# Fitting a minibinder to a DUF551 domain-containing protein

A phenylalanine on a surface loop marks the binding site of the target, a DUF551 domain-containing protein from the Burkholderia cepacia complex. Around this aromatic ring the site combines hydrophobic strand residues, accessible backbone and scattered charges.

Target sequence: MKITDDMLTEWRKQFEAEFPMPPDCIWTGNGYSPTRYDAWRAQEYAHMWNGFVAGRRTTPDREAWQPIGTAPKFGDPIDIWGRYGRTPNCVWGKPTYVGGVRWVHEAGYDSNGPVFEIVVDPTHWMPLPTAPTSDKGGAR

Starting minibinder, 64 residues: MRAEFERLFAQFDDEEIRQMHIEKFNELIAEGASDEEFARLRRSVLRNLRMSRAWQRRLRRRRR

The predicted pose of the binder on its target:
């Protein structure tokens, strides 16, 4: 997921509303920082912010919905908004009981295996959350 | 890689599903797409095979 300036601005607004900024603390453009060596409340605030951002990067439930026509048909599963609201883990494939190729999701099981049902009246989609990024992560 | 995808495409019983994946594969070849894009396509192929009732029956047979 890409973090835009608009997302960062909204996240700051929410964070500062919940956790008032302490004295001797400034926004640096990419985080909070103390302005004095003994500003331990500001240091704590910076750590809280880093955790706040990390949480939102791994569960971006406020990502903008995109029109269904732009949805990737050959990519990983997506979330879709339709007649009955959000349906997670949708894929482009064949429904179990109707013809054609549609946006479908695993809706249950029967004696022959998983049942895939269409997403009714899909209008929007969004990507699933990305996995957490590891700082140690070697590309191995 | 071509041979791997050809083996996978042969497992589709549904012609529409087979052709849409073949078309995407050829598109990726023509674009000089990255290994990651082919990996995503492979995941889509395997996912659609698992959705197939005929493929599921063949898998159960081969499992013993």
């Amino acid at each position: 997921m890409k973090i835009t300036d608009d997302m960062l601005t909204e996240w700051r607004k929410q964070f500062e509303a919940e956790f008032p900024m302490p004295p001797d603390c400034i926004w640096t453009g990419n985080g909070y920082s103390p302005t004095r060596y003994d500003a331990w409340r500001a240091q704590e605030y910076a750590h809280m912010w880093n955790g706040f951002v990390a949480g939102r990067r791994t569960t971006p439930d406020r990502e903008a919905w995109q029109p269904i026509g732009t949805a990737p048909k050959f990519g990983d599963p997506i979330d879709i908004w339709g007649r009955y609201g959000r349906t997670p883990n949708c894929v482009w494939g064949k429904p179990t009981y109707v013809g054609g190729v549609r946006w479908v999701h695993e809706a249950g099981y029967d004696s022959n295996g998983p049942v895939f049902e269409i997403v009714v009246d899909p209008t929007h989609w969004m990507p699933l959350p990305t996995a957490p990024t590891s700082d140690k992560g070697g590309a191995r | 890689m071509r041979a791997e995808f050809e083996r996978l495409f042969a497992q589709f019983d549904d012609e529409e599903i087979r052709q849409m994946h073949i078309e995407k594969f050829n598109e990726l070849i023509a674009e000089g797409a990255s290994d990651e894009e082919f990996a995503r396509l492979r995941r889509s192929v395997l996912r659609n095979l698992r959705m197939s009732r005929a493929w599921q029956r063949r898998l159960r047979r081969r499992r013993r």

In the starting complex, binder residues Met20, His21 and Lys24 of helix 2 and Leu41 and Ser44 of helix 3 gather around the target's Phe74. Helix 3 continues across the target's strands to the loop that carries Asp110 and Asn112.

Each trial makes substitutions in the best binder so far, called the reference, and is compared with it. All structures and all shifts in binding described here are computed, and none has been checked by experiment.

## Trial 1: Asp14Glu, Ile17Arg and Arg53Val

With Asp14Glu, Ile17Arg and Arg53Val, computed binding goes down. Glu14 still touches target Lys94 but loses the salt bridge, and Arg17 puts a positive charge beside that lysine. Val53 gives up the arginine's salt bridge to target Asp110 and its backbone hydrogen bonds to Asn112 and Pro114. These losses plausibly outweigh a new bridge from binder Arg47 to target Asp76.

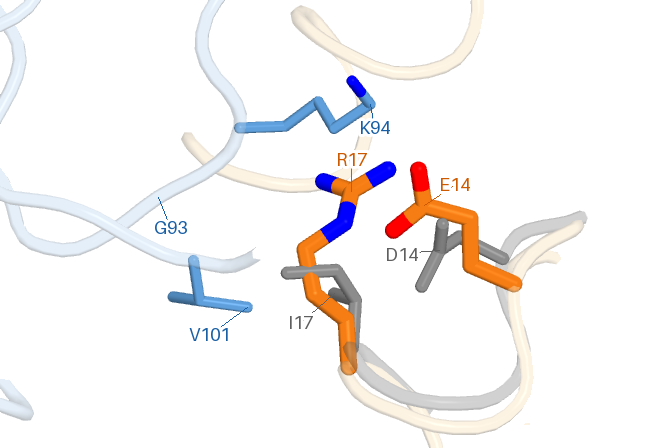
Ile17Arg and Asp14Glu, with old side chains in gray, new ones in orange, and target Gly93, Lys94 and Val101 in blue. Here and below, any dashes link polar atoms that lie close in one sampled model; the text goes by what most predictions agree on, which may be fewer bonds.

## Trial 2: Met51Phe

Met51Phe gives a poorer predicted binder. Met51, in helix 3, lies against target Val91, Gly93 and Phe116. The variant cannot be placed reliably, so it is only an inference that a rigid ring fits this patch less well than an aliphatic chain.

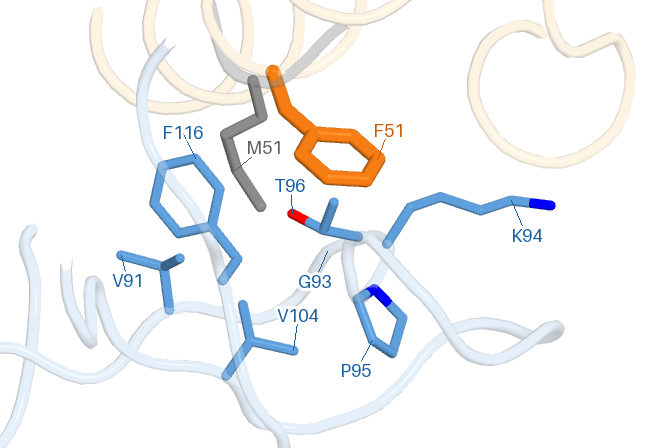
Met51Phe among target Val91, Gly93, Val104 and Phe116.

## Trial 3: Glu16Asp, His21Tyr and Asn48Arg

Together, Glu16Asp, His21Tyr and Asn48Arg are expected to hurt badly. In the reference, Glu16 touches target Val101, His21 meets Phe74, and Asn48 hydrogen-bonds to the backbone of Trp92. No dependable complex emerges for the variant. A long arginine would struggle to reproduce the asparagine's bond, but its effect is not isolated here.

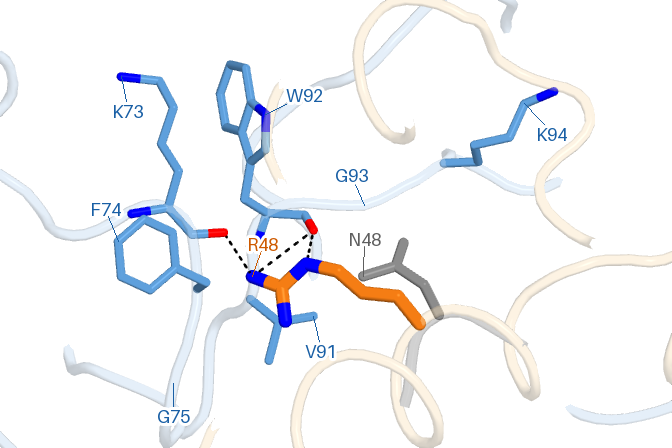
Asn48Arg near target Phe74, Val91, Trp92 and Gly93.

## Trial 4: Arg43Tyr

Arg43Tyr leaves the design less likely to bind, by the model. Arg43, in helix 3, forms a salt bridge with target Asp76, which a neutral tyrosine cannot do. Losing that pairing is a reasonable explanation, although the variant's position on the target is uncertain.

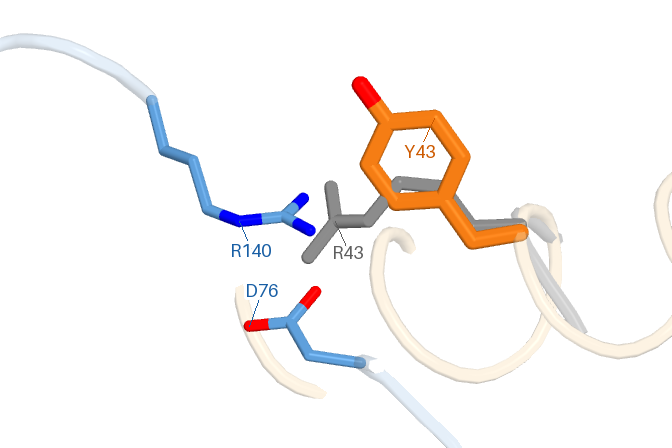
Arg43Tyr with target Asp76 and Arg140.

## Trial 5: Asn48Gln

Computed binding falls sharply with Asn48Gln. Glutamine keeps the amide with which Asn48 bonds to the backbone of target Trp92, but carries it one methylene farther out. The variant has no trustworthy bound structure. So large a penalty for so small a change suggests that this hydrogen bond depends on exact reach.

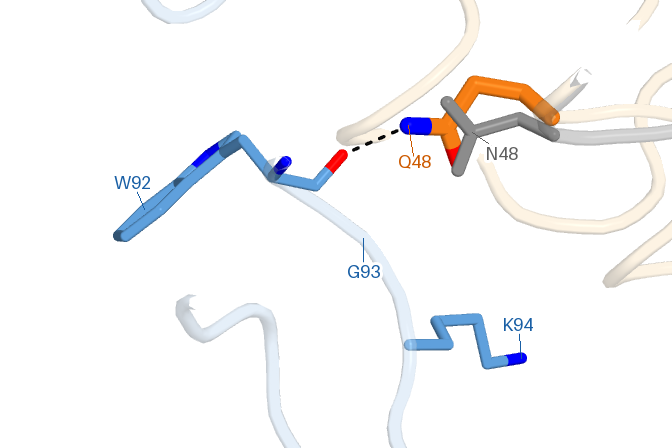
Asn48Gln beside target Trp92, Gly93 and Lys94.

## Trial 6: Lys24Glu and Arg53Phe

The pair Lys24Glu and Arg53Phe makes a poorer predicted binder. Despite its reversed charge, Glu24 still rests on target Phe74. Phe53 loses the arginine's polar links to target Asp110, Asn112 and Pro114, while binder Arg58 gains a bond to the backbone of Gly113. As in trial 1, a nonpolar residue 53 lets go of this loop, though neither trial changes it alone.

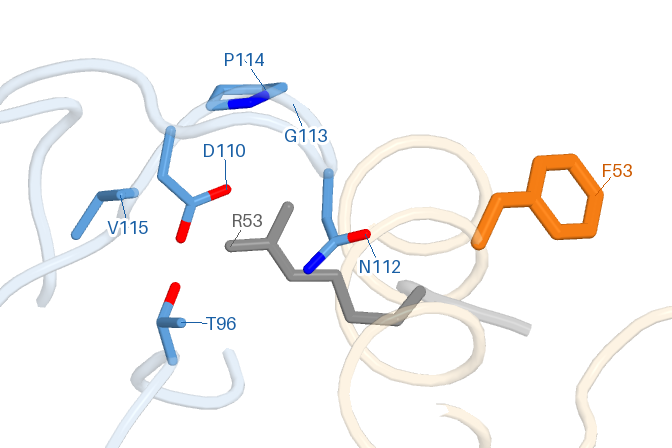
Arg53Phe with target Asp110, Asn112, Gly113 and Pro114.

## Trial 7: Ile17Thr, Lys24Thr and Met51Glu

Ile17Thr, Lys24Thr and Met51Glu send computed binding far down. On the target, Ile17 normally covers Lys94 and Val101, Lys24 meets Phe74, and Met51 covers Val91 and Phe116. The new arrangement is unresolved, but shorter side chains and a carboxylate facing a hydrophobic patch could all be costly.

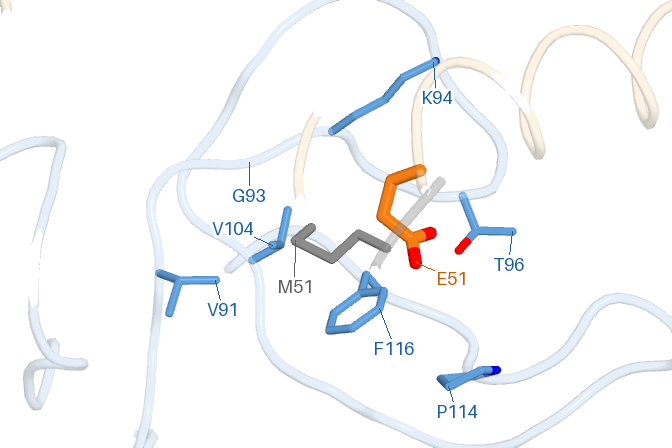
Met51Glu among target Val91, Lys94, Val104 and Phe116.

## Trial 8: Arg40Tyr

By the model, Arg40Tyr makes binding much less likely. Arg40, in helix 3, only grazes target Phe74 and Asp76, and the variant yields no reliable complex. The contacts do not explain a loss this large.

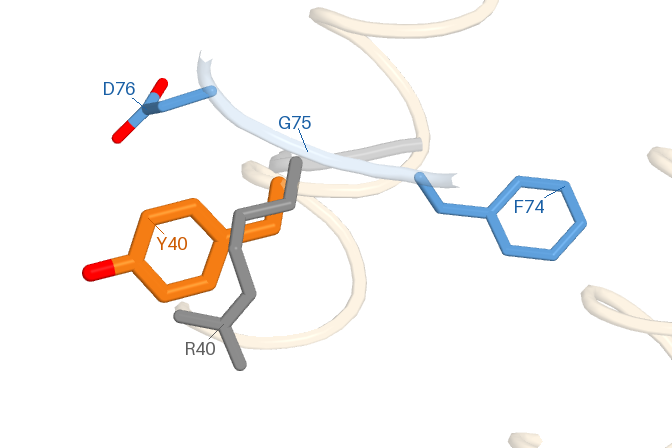
Arg40Tyr near target Phe74, Gly75 and Asp76.

## Trial 9: His21Phe and Met51Ile

With His21Phe and Met51Ile, computed binding goes up. Phe21 offers target Phe74 a more hydrophobic ring than histidine does. Ile51 keeps target Val91 and Phe116 and trades Gly93 for Lys94 and Val104.

The binder also shifts. Ser44 bonds to the backbone of target Gly75, Arg50 pairs with Glu106 and Ala54 reaches Phe116, while some contacts lapse, including the bridge from Arg43 to Asp76. A better hydrophobic fit may underlie the gain, but neither substitution can be credited separately. Both enter the reference.

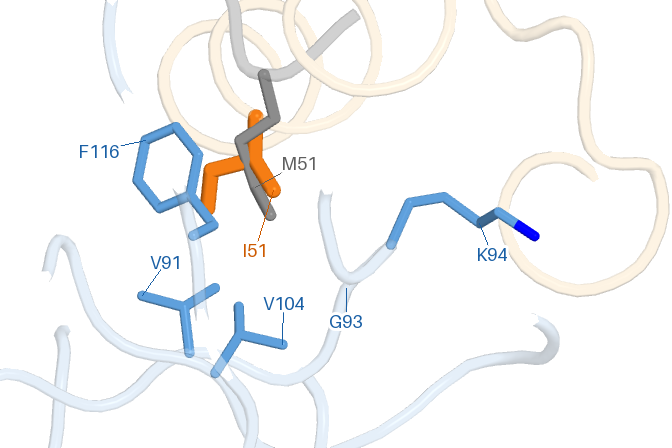
Met51Ile among target Val91, Gly93, Lys94, Val104 and Phe116.

## Trial 10: Ile17Val

Ile17Val is expected to hurt. From helix 2, Ile17 presses against target Gly93, Lys94 and Val101, whereas valine, one carbon smaller, merely brushes Val101. Other contacts rearrange, and binder Ser44 and Arg47 lose their bonds to the backbone of target Gly75. The position appears to need isoleucine's extra reach.

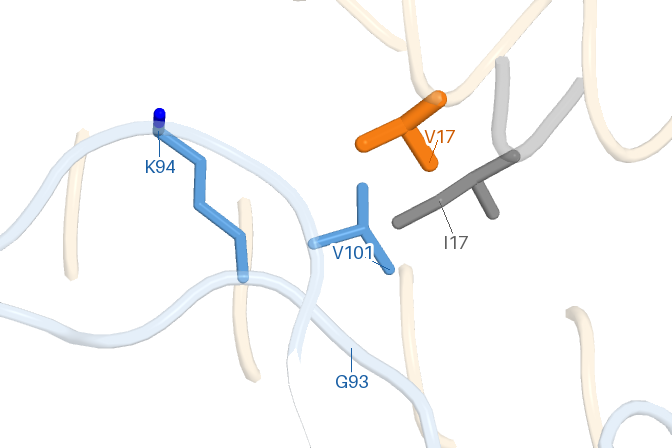
Ile17Val beside target Gly93, Lys94 and Val101.

## Trial 11: Lys24Arg

Lys24Arg lowers computed binding. Either side chain lies on target Phe74, so the local contact offers no explanation. Elsewhere, Ile51 slips off target Val91 and Val104 and Ser44 loses its hydrogen bond, while Leu41 and Arg43 regain their starting contacts.

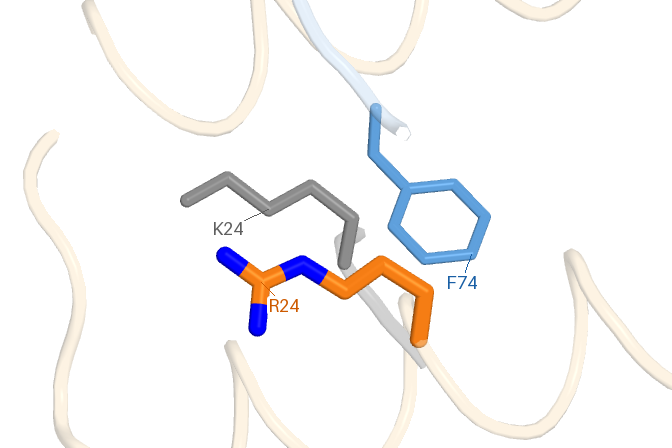
Lys24Arg beside target Phe74.

## Trial 12: Ile17Val, Ala54Glu and Trp55Tyr

Combining Ile17Val, Ala54Glu and Trp55Tyr produces a poorer predicted binder. Val17 again withdraws from target Gly93 and Lys94. In helix 3, Glu54 touches target Pro114 in place of Phe116, and Tyr55 keeps Lys94 but loses Thr96. Since Ile17Val is unfavorable by itself, the other two substitutions cannot be judged.

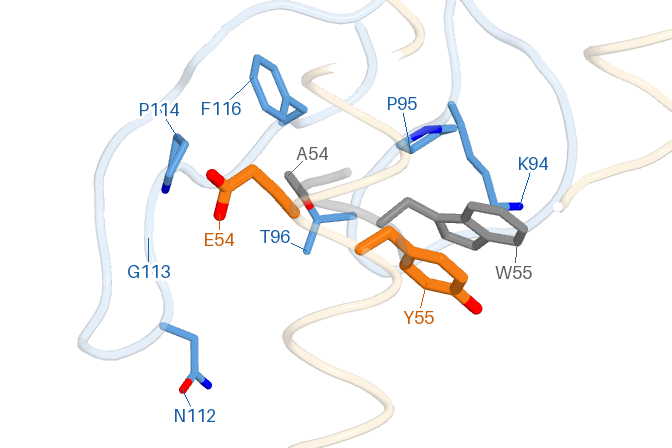
Trp55Tyr and Ala54Glu with target Lys94, Thr96, Pro114 and Phe116.

## Trial 13: Lys24Arg, Trp55Met and Arg61Ala

Lys24Arg, Trp55Met and Arg61Ala make the design more likely to bind, by the model. Arg24 stays on target Phe74, and Ala61 lightly touches Asn112, where the arginine has no lasting contact. Met55 keeps target Thr96 but leaves Lys94, which gains a salt bridge with binder Glu16.

Removing the bulky indole may free the lysine for that pairing. Because Lys24Arg alone is unfavorable, the gain probably comes from the other substitutions or from the combination. All three are carried forward.

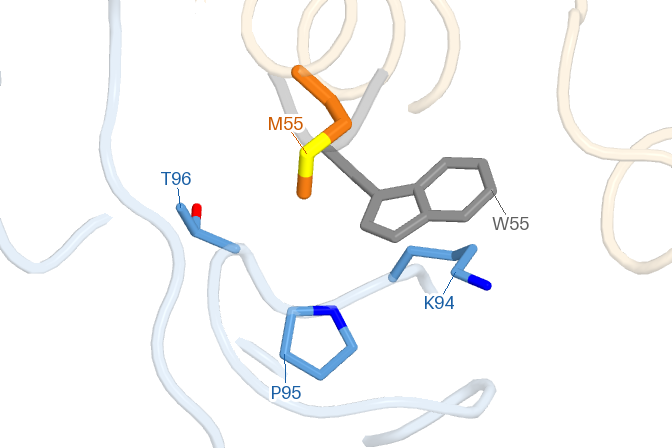
Trp55Met beside target Lys94, Pro95 and Thr96.

## Trial 14: Asp14Leu, Arg43Asn and Ile51Gln

Computed binding drops steeply with Asp14Leu, Arg43Asn and Ile51Gln. The first two remove the charges that pair with target Lys94 and Asp76, and the third puts a polar amide where isoleucine meets Phe116. Each is a plausible cost, and the variant's placement is too uncertain to say more.

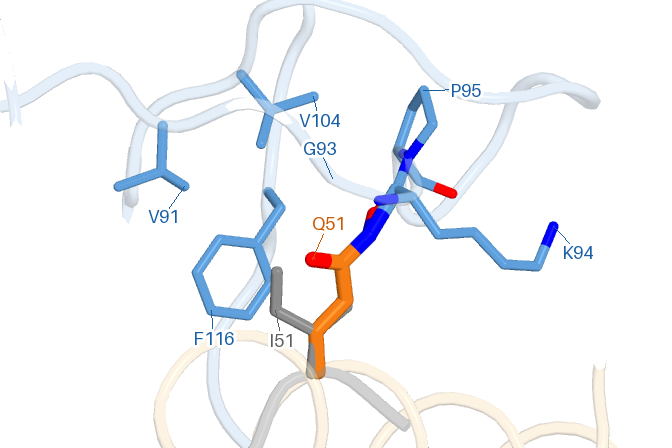
Ile51Gln among target Val91, Lys94, Val104 and Phe116.

## Trial 15: Ser52Asp

Ser52Asp gives a better predicted binder and joins the reference. Neither serine nor aspartate at this helix 3 position holds a contact with the target. Among minor rearrangements, binder Glu16 settles against target Lys94 as Asp14 eases away while keeping its salt bridge. The contacts do not account for the gain, though an acid might help by tempering the charge of this arginine-rich helix.

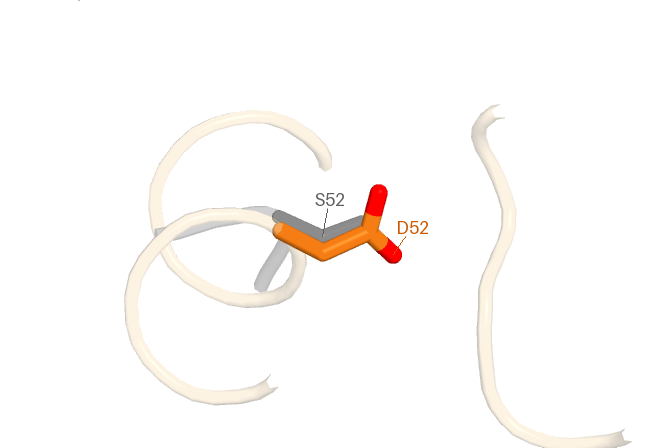
Ser52Asp, with no target residue near enough to be drawn.

## Trial 16: Arg58Lys and Ala61Ser

Arg58Lys with Ala61Ser is expected to hurt. Late in helix 3, Lys58 preserves the arginine's contact with target Thr96, its salt bridge to Asp110 and its backbone bonds to Gly113 and Pro114. It no longer leans on Asn112, to which Ser61 now hydrogen-bonds. The flat guanidinium group may fit this loop better than an amine, although the serine could also be responsible.

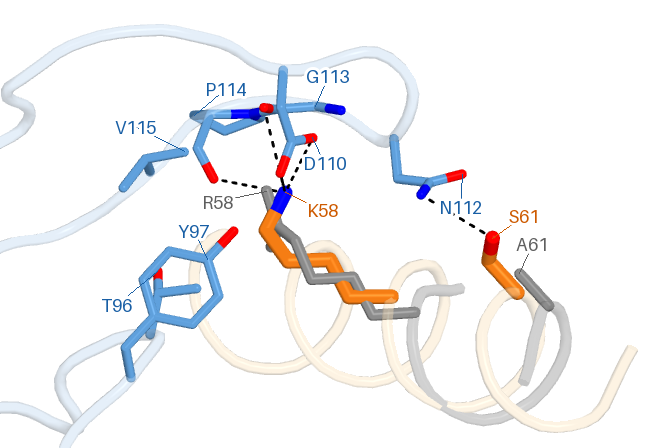
Arg58Lys and Ala61Ser with target Thr96, Asp110, Asn112, Gly113 and Pro114.

## Trial 17: Arg43Tyr and Arg57His

After Arg43Tyr and Arg57His, computed binding goes down. Tyr43 rests on target Asp76 and Pro77, but Asp76 loses its salt bridges to both binder positions 43 and 47. The shorter His57 touches target Asn112 without bonding to its backbone. In line with trial 4, simple contact seems a poor replacement for charge pairing.

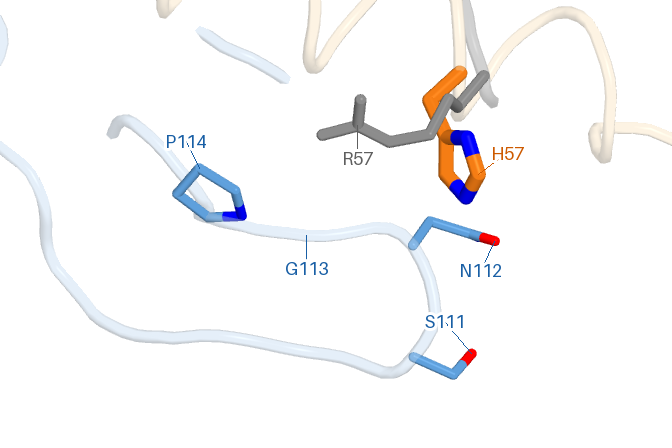
Arg57His near target Ser111, Asn112, Gly113 and Pro114.

## Trial 18: Arg40Tyr, Arg47Trp and Met55Gln

The design carrying Arg40Tyr, Arg47Trp and Met55Gln is less likely to bind, by the model. Trp47 spreads over target Pro77, Val91 and Phe116 at the price of the salt bridge to Asp76. Tyr40 touches target Asp76 as well as Gly75, and Gln55 bonds to the backbone of Thr96. Lost positive charge near Asp76 may be the cause, but Arg40Tyr is already unfavorable alone in trial 8.

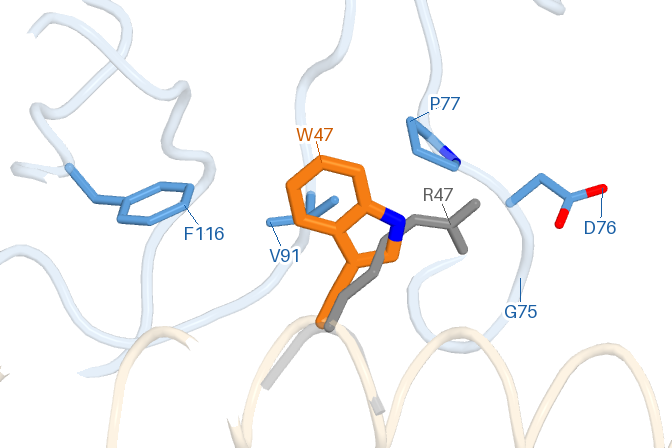
Arg47Trp among target Asp76, Pro77, Val91 and Phe116.

## Trial 19: Ile51Met and Met55Trp

Ile51Met and Met55Trp, which restore two starting residues, give a poorer predicted binder. Both touch more of the target: Met51 adds Val91, Gly93 and Val104, and Trp55 adds Lys94, Tyr97 and Val98. However, binder Glu16 and Ile17 lose their hold on Lys94, salt bridge included. This mirrors trial 13 and supports the inference that tryptophan competes with helix 2 for the lysine.

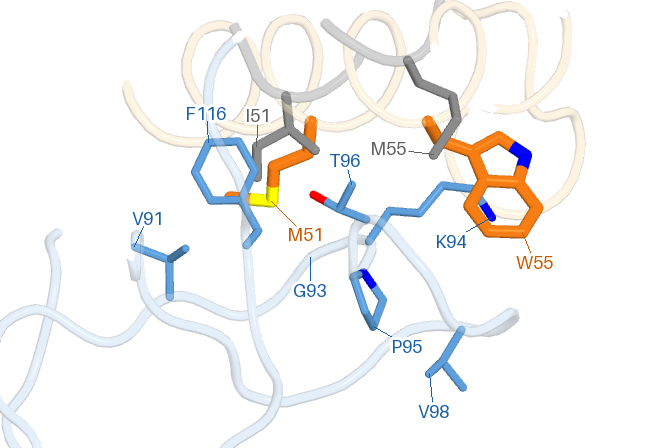
Ile51Met and Met55Trp with target Val91, Lys94, Thr96, Val98 and Phe116.

## The resulting design

The best design is the reference set in trial 15, a far better predicted binder than the starting sequence, with a confidently modelled interface. It carries His21Phe, Lys24Arg, Met51Ile, Ser52Asp, Trp55Met and Arg61Ala.

Final sequence: MRAEFERLFAQFDDEEIRQMFIERFNELIAEGASDEEFARLRRSVLRNLRIDRAMQRRLRARRR

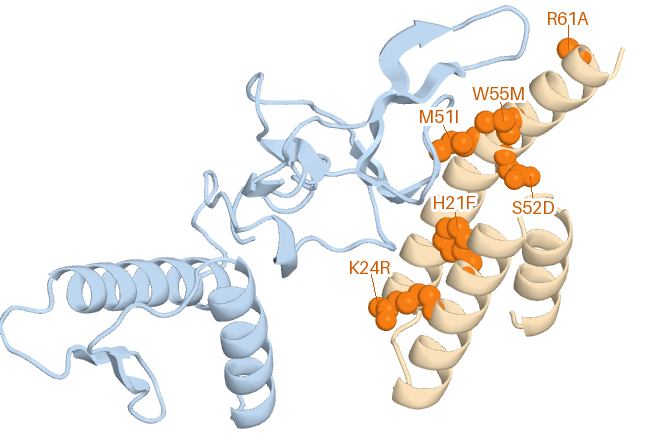
The final complex, with the target in pale blue, the binder in pale orange, and side chains that differ from the start as orange spheres.

## What this target wants from a binder

The predictions favor a largely hydrophobic collar around target Phe74, formed by binder Met20, Phe21 and Leu41 together with Arg24 and Ser44. Nearby they favor aliphatic side chains of the proper size, with Ile17 against target Lys94 and Val101, and Ile51 against Lys94 and Phe116. Position 48 calls for asparagine, whose short amide bonds to the backbone of target Trp92.

Around this center, the modelled interface matches the target's charges. Binder Asp14 and Glu16 pair with Lys94, Arg43 and Arg47 with Asp76, Arg50 with Glu106, and Arg58 with Asp110. Arg57 and Arg58 also bond to the backbone of the target's Asn112 loop, a role that Arg53 plays at the start. Methionine at 55 appears to leave room around target Lys94, and aspartate at 52 is expected to help without a direct contact.

The single substitutions argue most strongly against lengthening Asn48 or placing tyrosine at 40, and also against valine at 17, tyrosine at 43 and phenylalanine at 51. Arginine at 24 is retained only as part of a combination and is disfavored alone. With less certainty, the combined trials warn against polar residues at 51 and against trading salt bridges for bulky aromatic contacts, since covering more of this target does not by itself raise predicted binding.